Engineer: The target is the methanogenesis regulatory protein FilR1 middle domain-containing protein from Methanobrevibacter.

Target sequence: MTRNKEHVEHYNTISKDIKFVSNSVIRLRILKELYEKPSNMKELTCVTDLSYSYVSSILSDLESRNMVCRKSNRFYLETSLKLQIENMIDFAILINLLEEIFNIVEGHVVDMLPNESIMEFHLLQDSVLMESDGINADMLDNVMEANLREADRACCILPVYSNILNGALNGLAENGNYVELRVSENLYGIYDENSKARYISAFKGRNNFLLIVTNRAMILGFFRDDGIFDKNRILISTGDDSLKWANNAFGYFKKN

Starting nanobody: EVQLLESGGGLVQPGGSLRLSCAASGFTFSRGYSSWVRQAPGKGPEWVSGIISPMPIQYYADSVKGRFTISRDNSKNTLYLQMNSLRAEDTAVYYCARRERGFKHSSVRYRGQGTLVTVSS

Analyst: Every structure and binding outcome here comes from prediction, with nothing measured.

Engineer: Numbering sequentially along each chain, the first edit is binder Tyr59 to Phe, in CDR2. The tyrosine lies against target Met130, Val143, Ala146, Asn147 and Ile236, and hydrogen-bonds to Asn147. How does the mutant fare?

Analyst: The calculation disfavors it. The binder shifts, and of those partners Phe59 keeps only Met130 and Val143. The hydroxyl's bond to Asn147 probably helps seat the ring on this largely nonpolar patch.

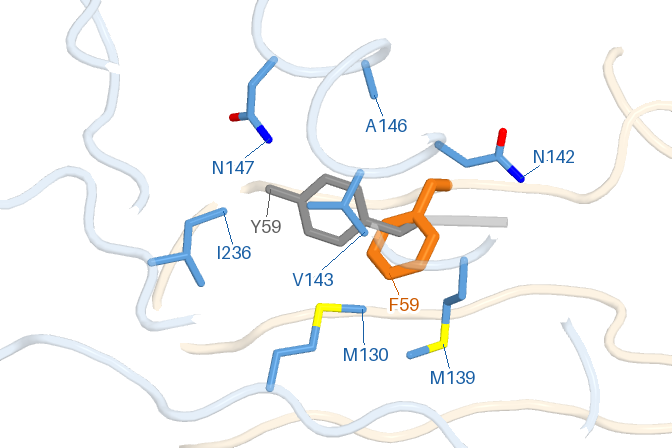
Binder Tyr59 to Phe, with the old side chain gray, the new one orange, and target residues including Met130, Val143 and Asn147 blue. Only one of the repeated predictions is pictured each time, with dashes for its possible hydrogen bonds; some don't hold up in repeat predictions, and the text doesn't count them.

Engineer: What about binder Tyr33 to Thr, Tyr59 to Asn and Ser107 to Ile? Tyr33 in CDR1 shares target Met130 with Tyr59, while Ser107 in CDR3 grazes target Glu99, Glu100 and Asn103.

Analyst: This mutant is far inferior by the score and cannot be placed reliably on the target. Removing both rings may strip away too much nonpolar contact, though no edit is isolated.

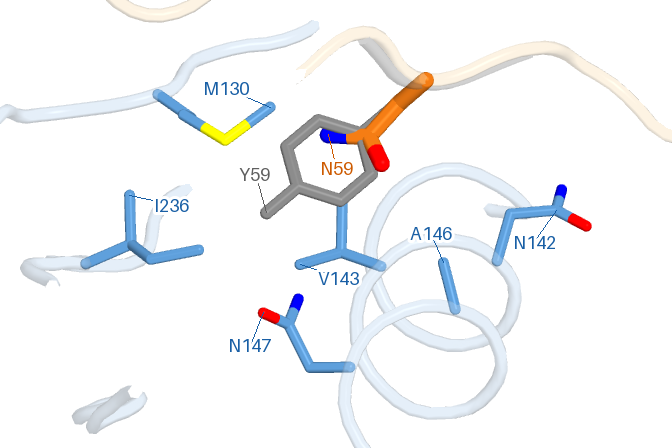
Binder Tyr59 to Asn, overlaid on the earlier pose near target Met130, Val143 and Asn147.

Engineer: Next are binder Tyr59 to Gln, His105 to Met and Arg109 to Asn. Tyr59 covers its patch, while in CDR3 His105 meets target Phe102 and Arg109 forms a salt bridge with target Asp133.

Analyst: They are strongly disfavored, again with no dependable binding arrangement. Glutamine can hydrogen-bond but lacks a broad aromatic face, which may be part of the cost.

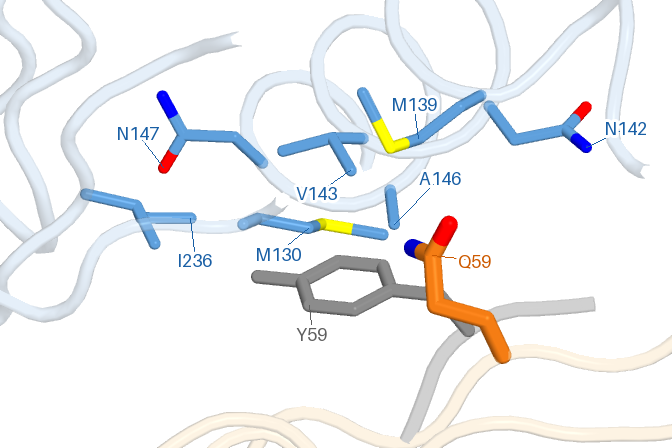
Binder Tyr59 to Gln, with target Met130, Val143 and Asn147.

Engineer: And binder Ser53 to Gly? This CDR2 serine has no consistent target contact.

Analyst: The calculation favors it, and it becomes the working design. Gly53 only brushes target Thr238, but the binder repositions. Its Tyr33 gains target Val128 and its framework Trp47 makes a backbone hydrogen bond to target Asn136, while its Ile52 leaves target Val128 and Met130. Glycine may let the loop adopt a better-fitting shape.

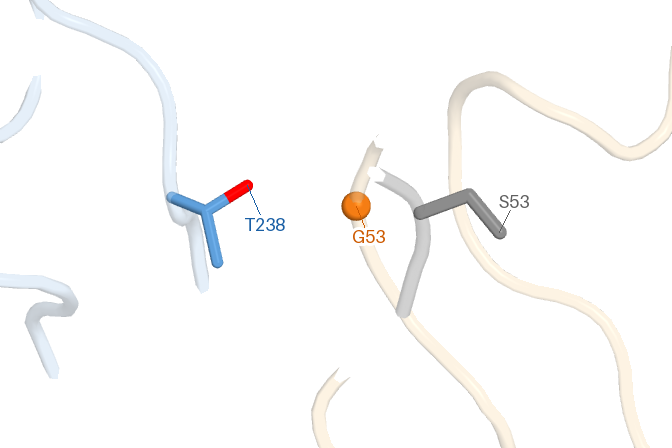
Binder Ser53 to Gly near target Thr238, with the old binder overlaid on the new pose.

Engineer: Now take binder Tyr33 to Ser, Tyr59 to Asn and Ser106 to Phe. The tyrosines cover the surface around target Met130, and Ser106 in CDR3 hydrogen-bonds to the backbone of target Glu99 and Glu100.

Analyst: The mutant is heavily disfavored, and its placement is uncertain. As before, small polar residues probably cannot replace both rings, though the bulk at 106 could also contribute.

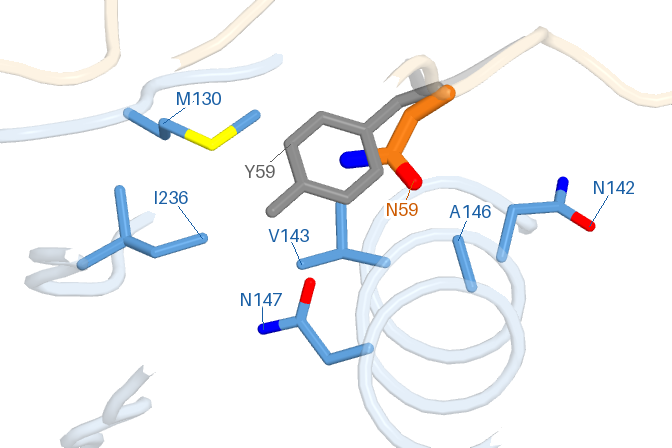
Binder Tyr59 to Asn, superimposed on the earlier pose beside target Met130, Asn147 and Ile236.

Engineer: How about binder Pro54 to Ile, Pro56 to Gln and Arg101 to Ser? The CDR2 prolines skim target Thr238 and Arg216, respectively. Arg101 in CDR3 pairs with target Glu100 and bonds to the backbone of target Gln125.

Analyst: By the score, this is far inferior. The binder moves, neither proline replacement holds a contact, and Ser101 rests against target Asp126. Binder Met55 loses its backbone bond to target Arg216, suggesting that the prolines help shape CDR2.

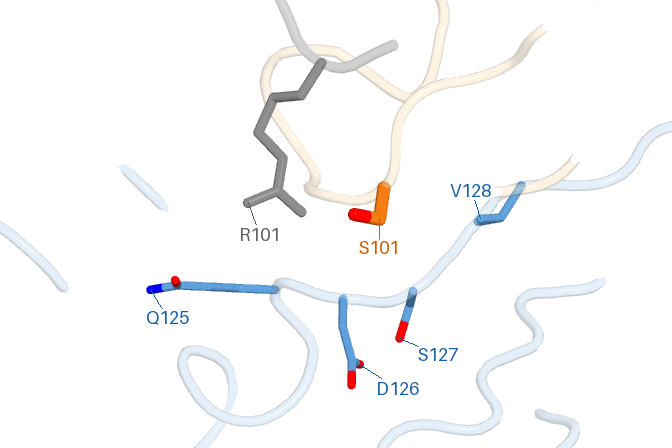
Binder Arg101 to Ser near target Gln125 and Asp126, with the old binder overlaid on the new pose.

Engineer: What of binder Gly53 to Asn, Pro56 to Glu and Ser106 to Tyr? The first two lightly touch target Thr238 and Arg216, and Ser106 bonds to target Glu99 and Glu100.

Analyst: The calculation strongly disfavors them. In a shifted pose, Asn53 and Glu56 have no lasting partners, and Tyr106 trades the serine's hydrogen bonds for contact with target Phe102. Either that trade or altered CDR2 geometry could be responsible.

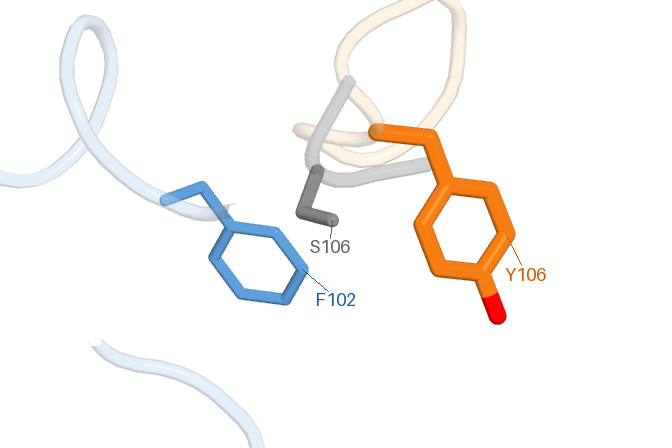
Binder Ser106 to Tyr beside target Phe102, with the old binder superimposed on the new pose.

Engineer: In the binder's CDR3, consider Arg101 to Pro, Gly102 to Val and Phe103 to Gly. Arg101 engages target Glu100 and Gln125, Gly102 grazes target Asn96, and Phe103 lies against target Asn23 and Val25.

Analyst: This mutant is superior by the score and becomes the working design. The pose changes, bringing Pro101 against target Asp126. Val102 and Gly103 form backbone-to-backbone hydrogen bonds with target Ser127 and Gln125, respectively. That pairing plausibly outweighs the lost salt bridge and aromatic contact, but the credit belongs to the edits together.

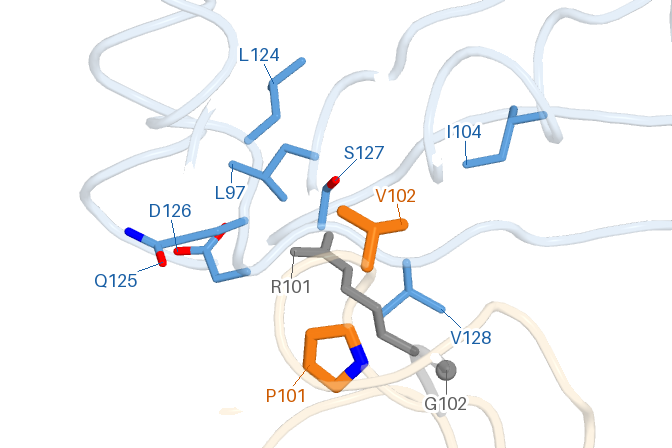
Binder Arg101 to Pro and Gly102 to Val near target Gln125, Asp126 and Ser127, with the old binder overlaid on the new pose.

Engineer: What does binder Ile52 to Leu do? This CDR2 residue sits against target Ile236.

Analyst: The score is essentially unchanged, so Ile52 stays. Leucine keeps Ile236 and adds target Thr238, while binder Arg109 loses its salt bridge to target Glu131. Either aliphatic shape seems to fit.

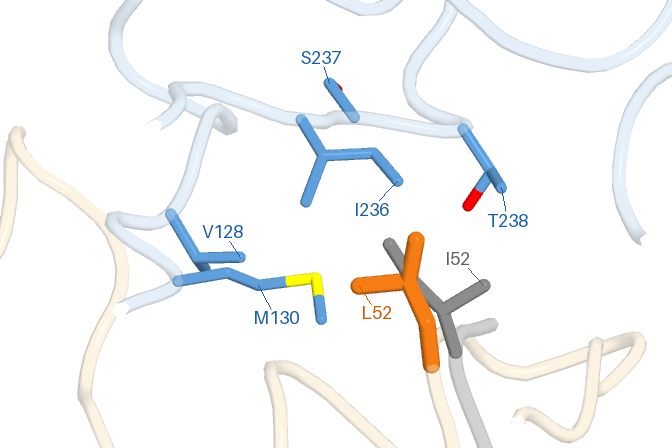
Binder Ile52 to Leu, with target Ile236 and Thr238.

Engineer: Then come binder Gly32 to Ala in CDR1, with Arg99 to Gln and Glu100 to Arg in CDR3. Binder Gly32 and Glu100 skim target Val128. Arg99 contacts target Val128 and Leu129 and forms a salt bridge with target Glu131.

Analyst: The result is far inferior by the score. The binder shifts, and Ala32 and Arg100 hold no contacts. Gln99 bonds to the backbone of target Leu129 and Glu131 but cannot pair charges, a plausible cost that the other edits may compound.

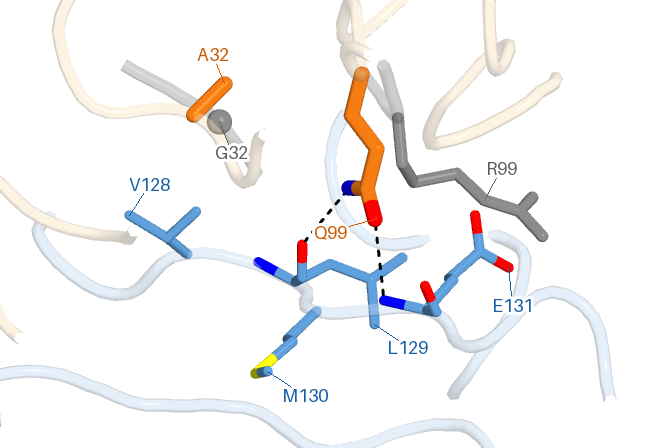
Binder Arg99 to Gln and Gly32 to Ala near target Val128, Leu129 and Glu131, with the old binder overlaid on the new pose.

Engineer: And binder Pro56 to Asp, Tyr59 to Trp and His105 to Asp? Pro56 now has a backbone bond to target Arg216, Tyr59 holds its usual patch, and His105 brushes target Glu100.

Analyst: They are disfavored. Asp56 keeps the backbone bond, but Trp59 retains only target Met130 and Val143, and Asp105 puts a negative charge near target Glu100. Both poorer ring fit and repulsion may contribute.

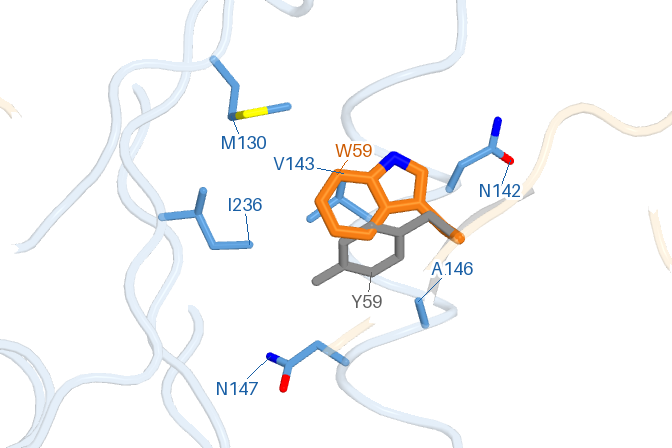
Binder Tyr59 to Trp, with target Met130, Val143 and Asn147.

Engineer: What about binder Ser107 to Lys? The serine's backbone hydrogen-bonds to target Glu100.

Analyst: The calculation has no real preference, so the working design stands. Lys107 only grazes target Glu100 and Asn103. With no salt bridge forming, the added charge apparently offers little.

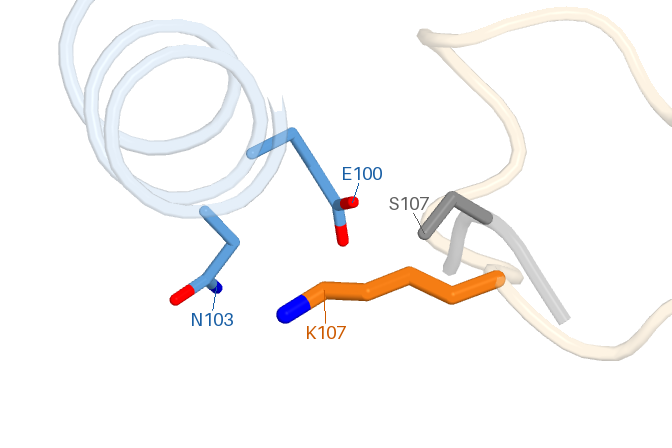
Binder Ser107 to Lys, with target Glu100 and Asn103.

Engineer: Next are binder Met55 to Lys, His105 to Gly and Ser107 to Thr. The backbones of Met55 and Ser107 bond to target Arg216 and Glu100, respectively, and His105 skims that same glutamate.

Analyst: This mutant is favored, and all three edits enter the working design. Lys55 just reaches target Arg216, Gly105 brushes target Glu100, and Thr107 has no regular partner. The contacts do not explain the gain.

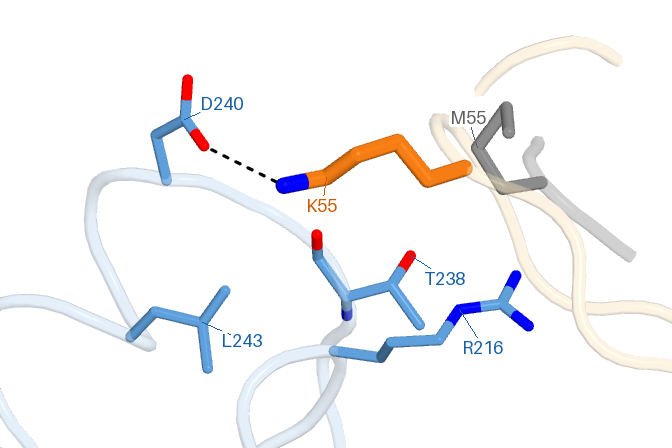
Binder Met55 to Lys, with target Arg216, Thr238, Asp240 and Leu243.

Engineer: How do binder Tyr33 to Trp, Ile52 to Leu and Ser106 to Asp fare? Tyr33 covers target Val128 and Met130, Ile52 meets target Ile236, and Ser106 now only grazes target Glu100.

Analyst: They are inferior by the score. Trp33 keeps the same partners and Leu52 adds target Val128, Ser237 and Thr238, while binder Tyr59 loses target Met130. Leucine alone is neutral in an earlier design, so the larger ring, or Asp106 still lying near target Glu100, seems a likelier cause.

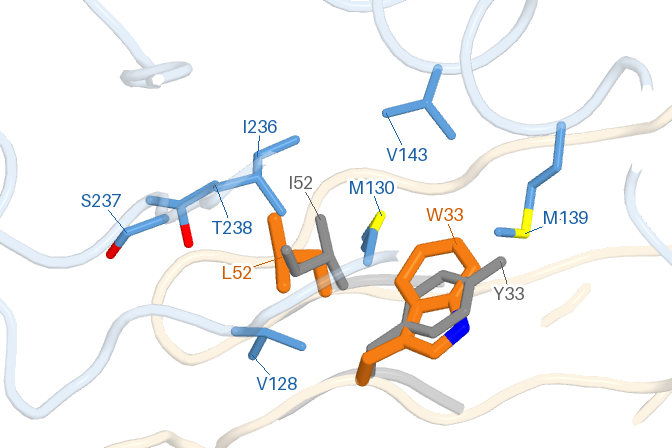
Binder Ile52 to Leu and Tyr33 to Trp, with target Val128, Met130 and Ile236.

Engineer: Consider binder Gly53 to Phe, Tyr59 to Trp and Lys104 to Arg. Gly53 skims target Thr238, Tyr59 still bonds to target Asn147 on its patch, and Lys104 in CDR3 has no stable partner.

Analyst: The calculation disfavors this mutant. Phe53 merely brushes Thr238, and Arg104 pairs with target Asp49 but approaches the like-charged target Arg29. Trp59 loses target Met130 and Asn147, and binder Trp47 loses its bond to target Asn136. Those missing hydrogen bonds may account for the decline.

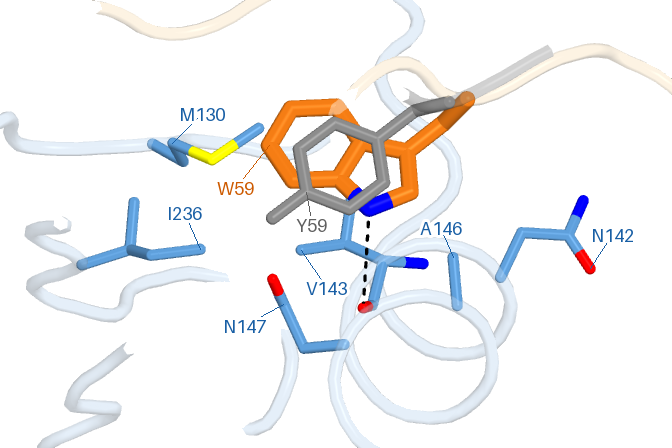
Binder Tyr59 to Trp, with target Val143, Ala146, Asn147 and Ile236.

Engineer: What about binder Tyr33 to Met, Pro54 to Tyr and Arg109 to Asn? Tyr33 rests on target Val128 and Met130, Pro54 grazes target Thr238, and Arg109 forms salt bridges with target Glu131 and Asp133.

Analyst: The score is about level, and the edits are not kept. Met33 preserves both contacts, while Tyr54 and Asn109 hold none. Binder Trp47 gains target Met130 as Tyr59 loses it, and binder Ile57 gains target Glu150. These gains may offset the lost salt bridges, or those bridges may matter little.

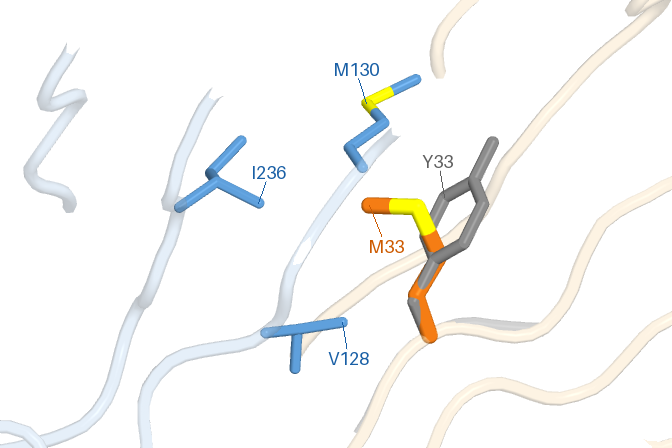
Binder Tyr33 to Met, with target Val128, Met130 and Ile236.

Engineer: Which design is best overall?

Analyst: It carries Ser53 to Gly, Met55 to Lys, Arg101 to Pro, Gly102 to Val, Phe103 to Gly, His105 to Gly and Ser107 to Thr. It is far superior to the start by the score, and its interface is predicted with confidence.

Final sequence: EVQLLESGGGLVQPGGSLRLSCAASGFTFSRGYSSWVRQAPGKGPEWVSGIIGPKPIQYYADSVKGRFTISRDNSKNTLYLQMNSLRAEDTAVYYCARREPVGKGSTVRYRGQGTLVTVSS

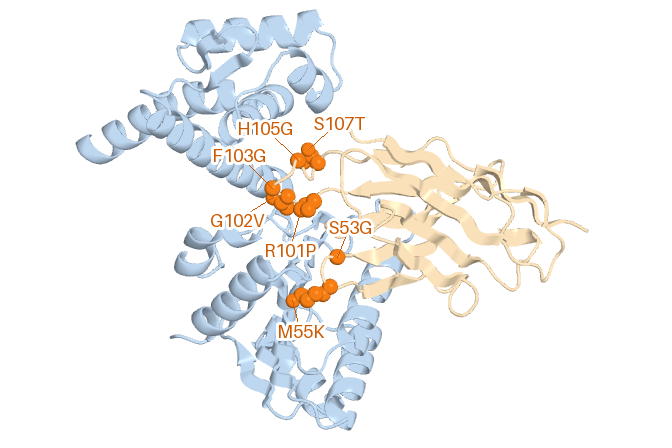
The whole final complex, with the target pale blue, the binder pale orange, and side chains that differ from the start as orange spheres.

Engineer: What does this target want from a binder?

Analyst: The predictions favor tyrosine at binder position 59, with its ring on the nonpolar patch around target Val143 and its hydroxyl at target Asn147. Every mutant replacing it is disfavored, though only Phe is tried alone. They also favor Gly53, and the Pro101, Val102 and Gly103 stretch that pairs with the target's backbone at Gln125 and Ser127. Binder Lys55, Gly105 and Thr107 help as a group, for unclear reasons.

Binder positions 33 and 52 appear to need nonpolar surface for target Val128, Met130 and Ile236, with Tyr or Met tolerated at 33 and Ile or Leu at 52. Binder Trp47 and Ile57 extend the interface, and Arg99 supplies a positive charge for target Glu131, while Arg109 seems more replaceable. Judging from combined edits, the predictions discourage small polar residues in place of the interface tyrosines, replacing both CDR2 prolines, removing the charge at binder position 99, and putting acidic side chains near target Glu100.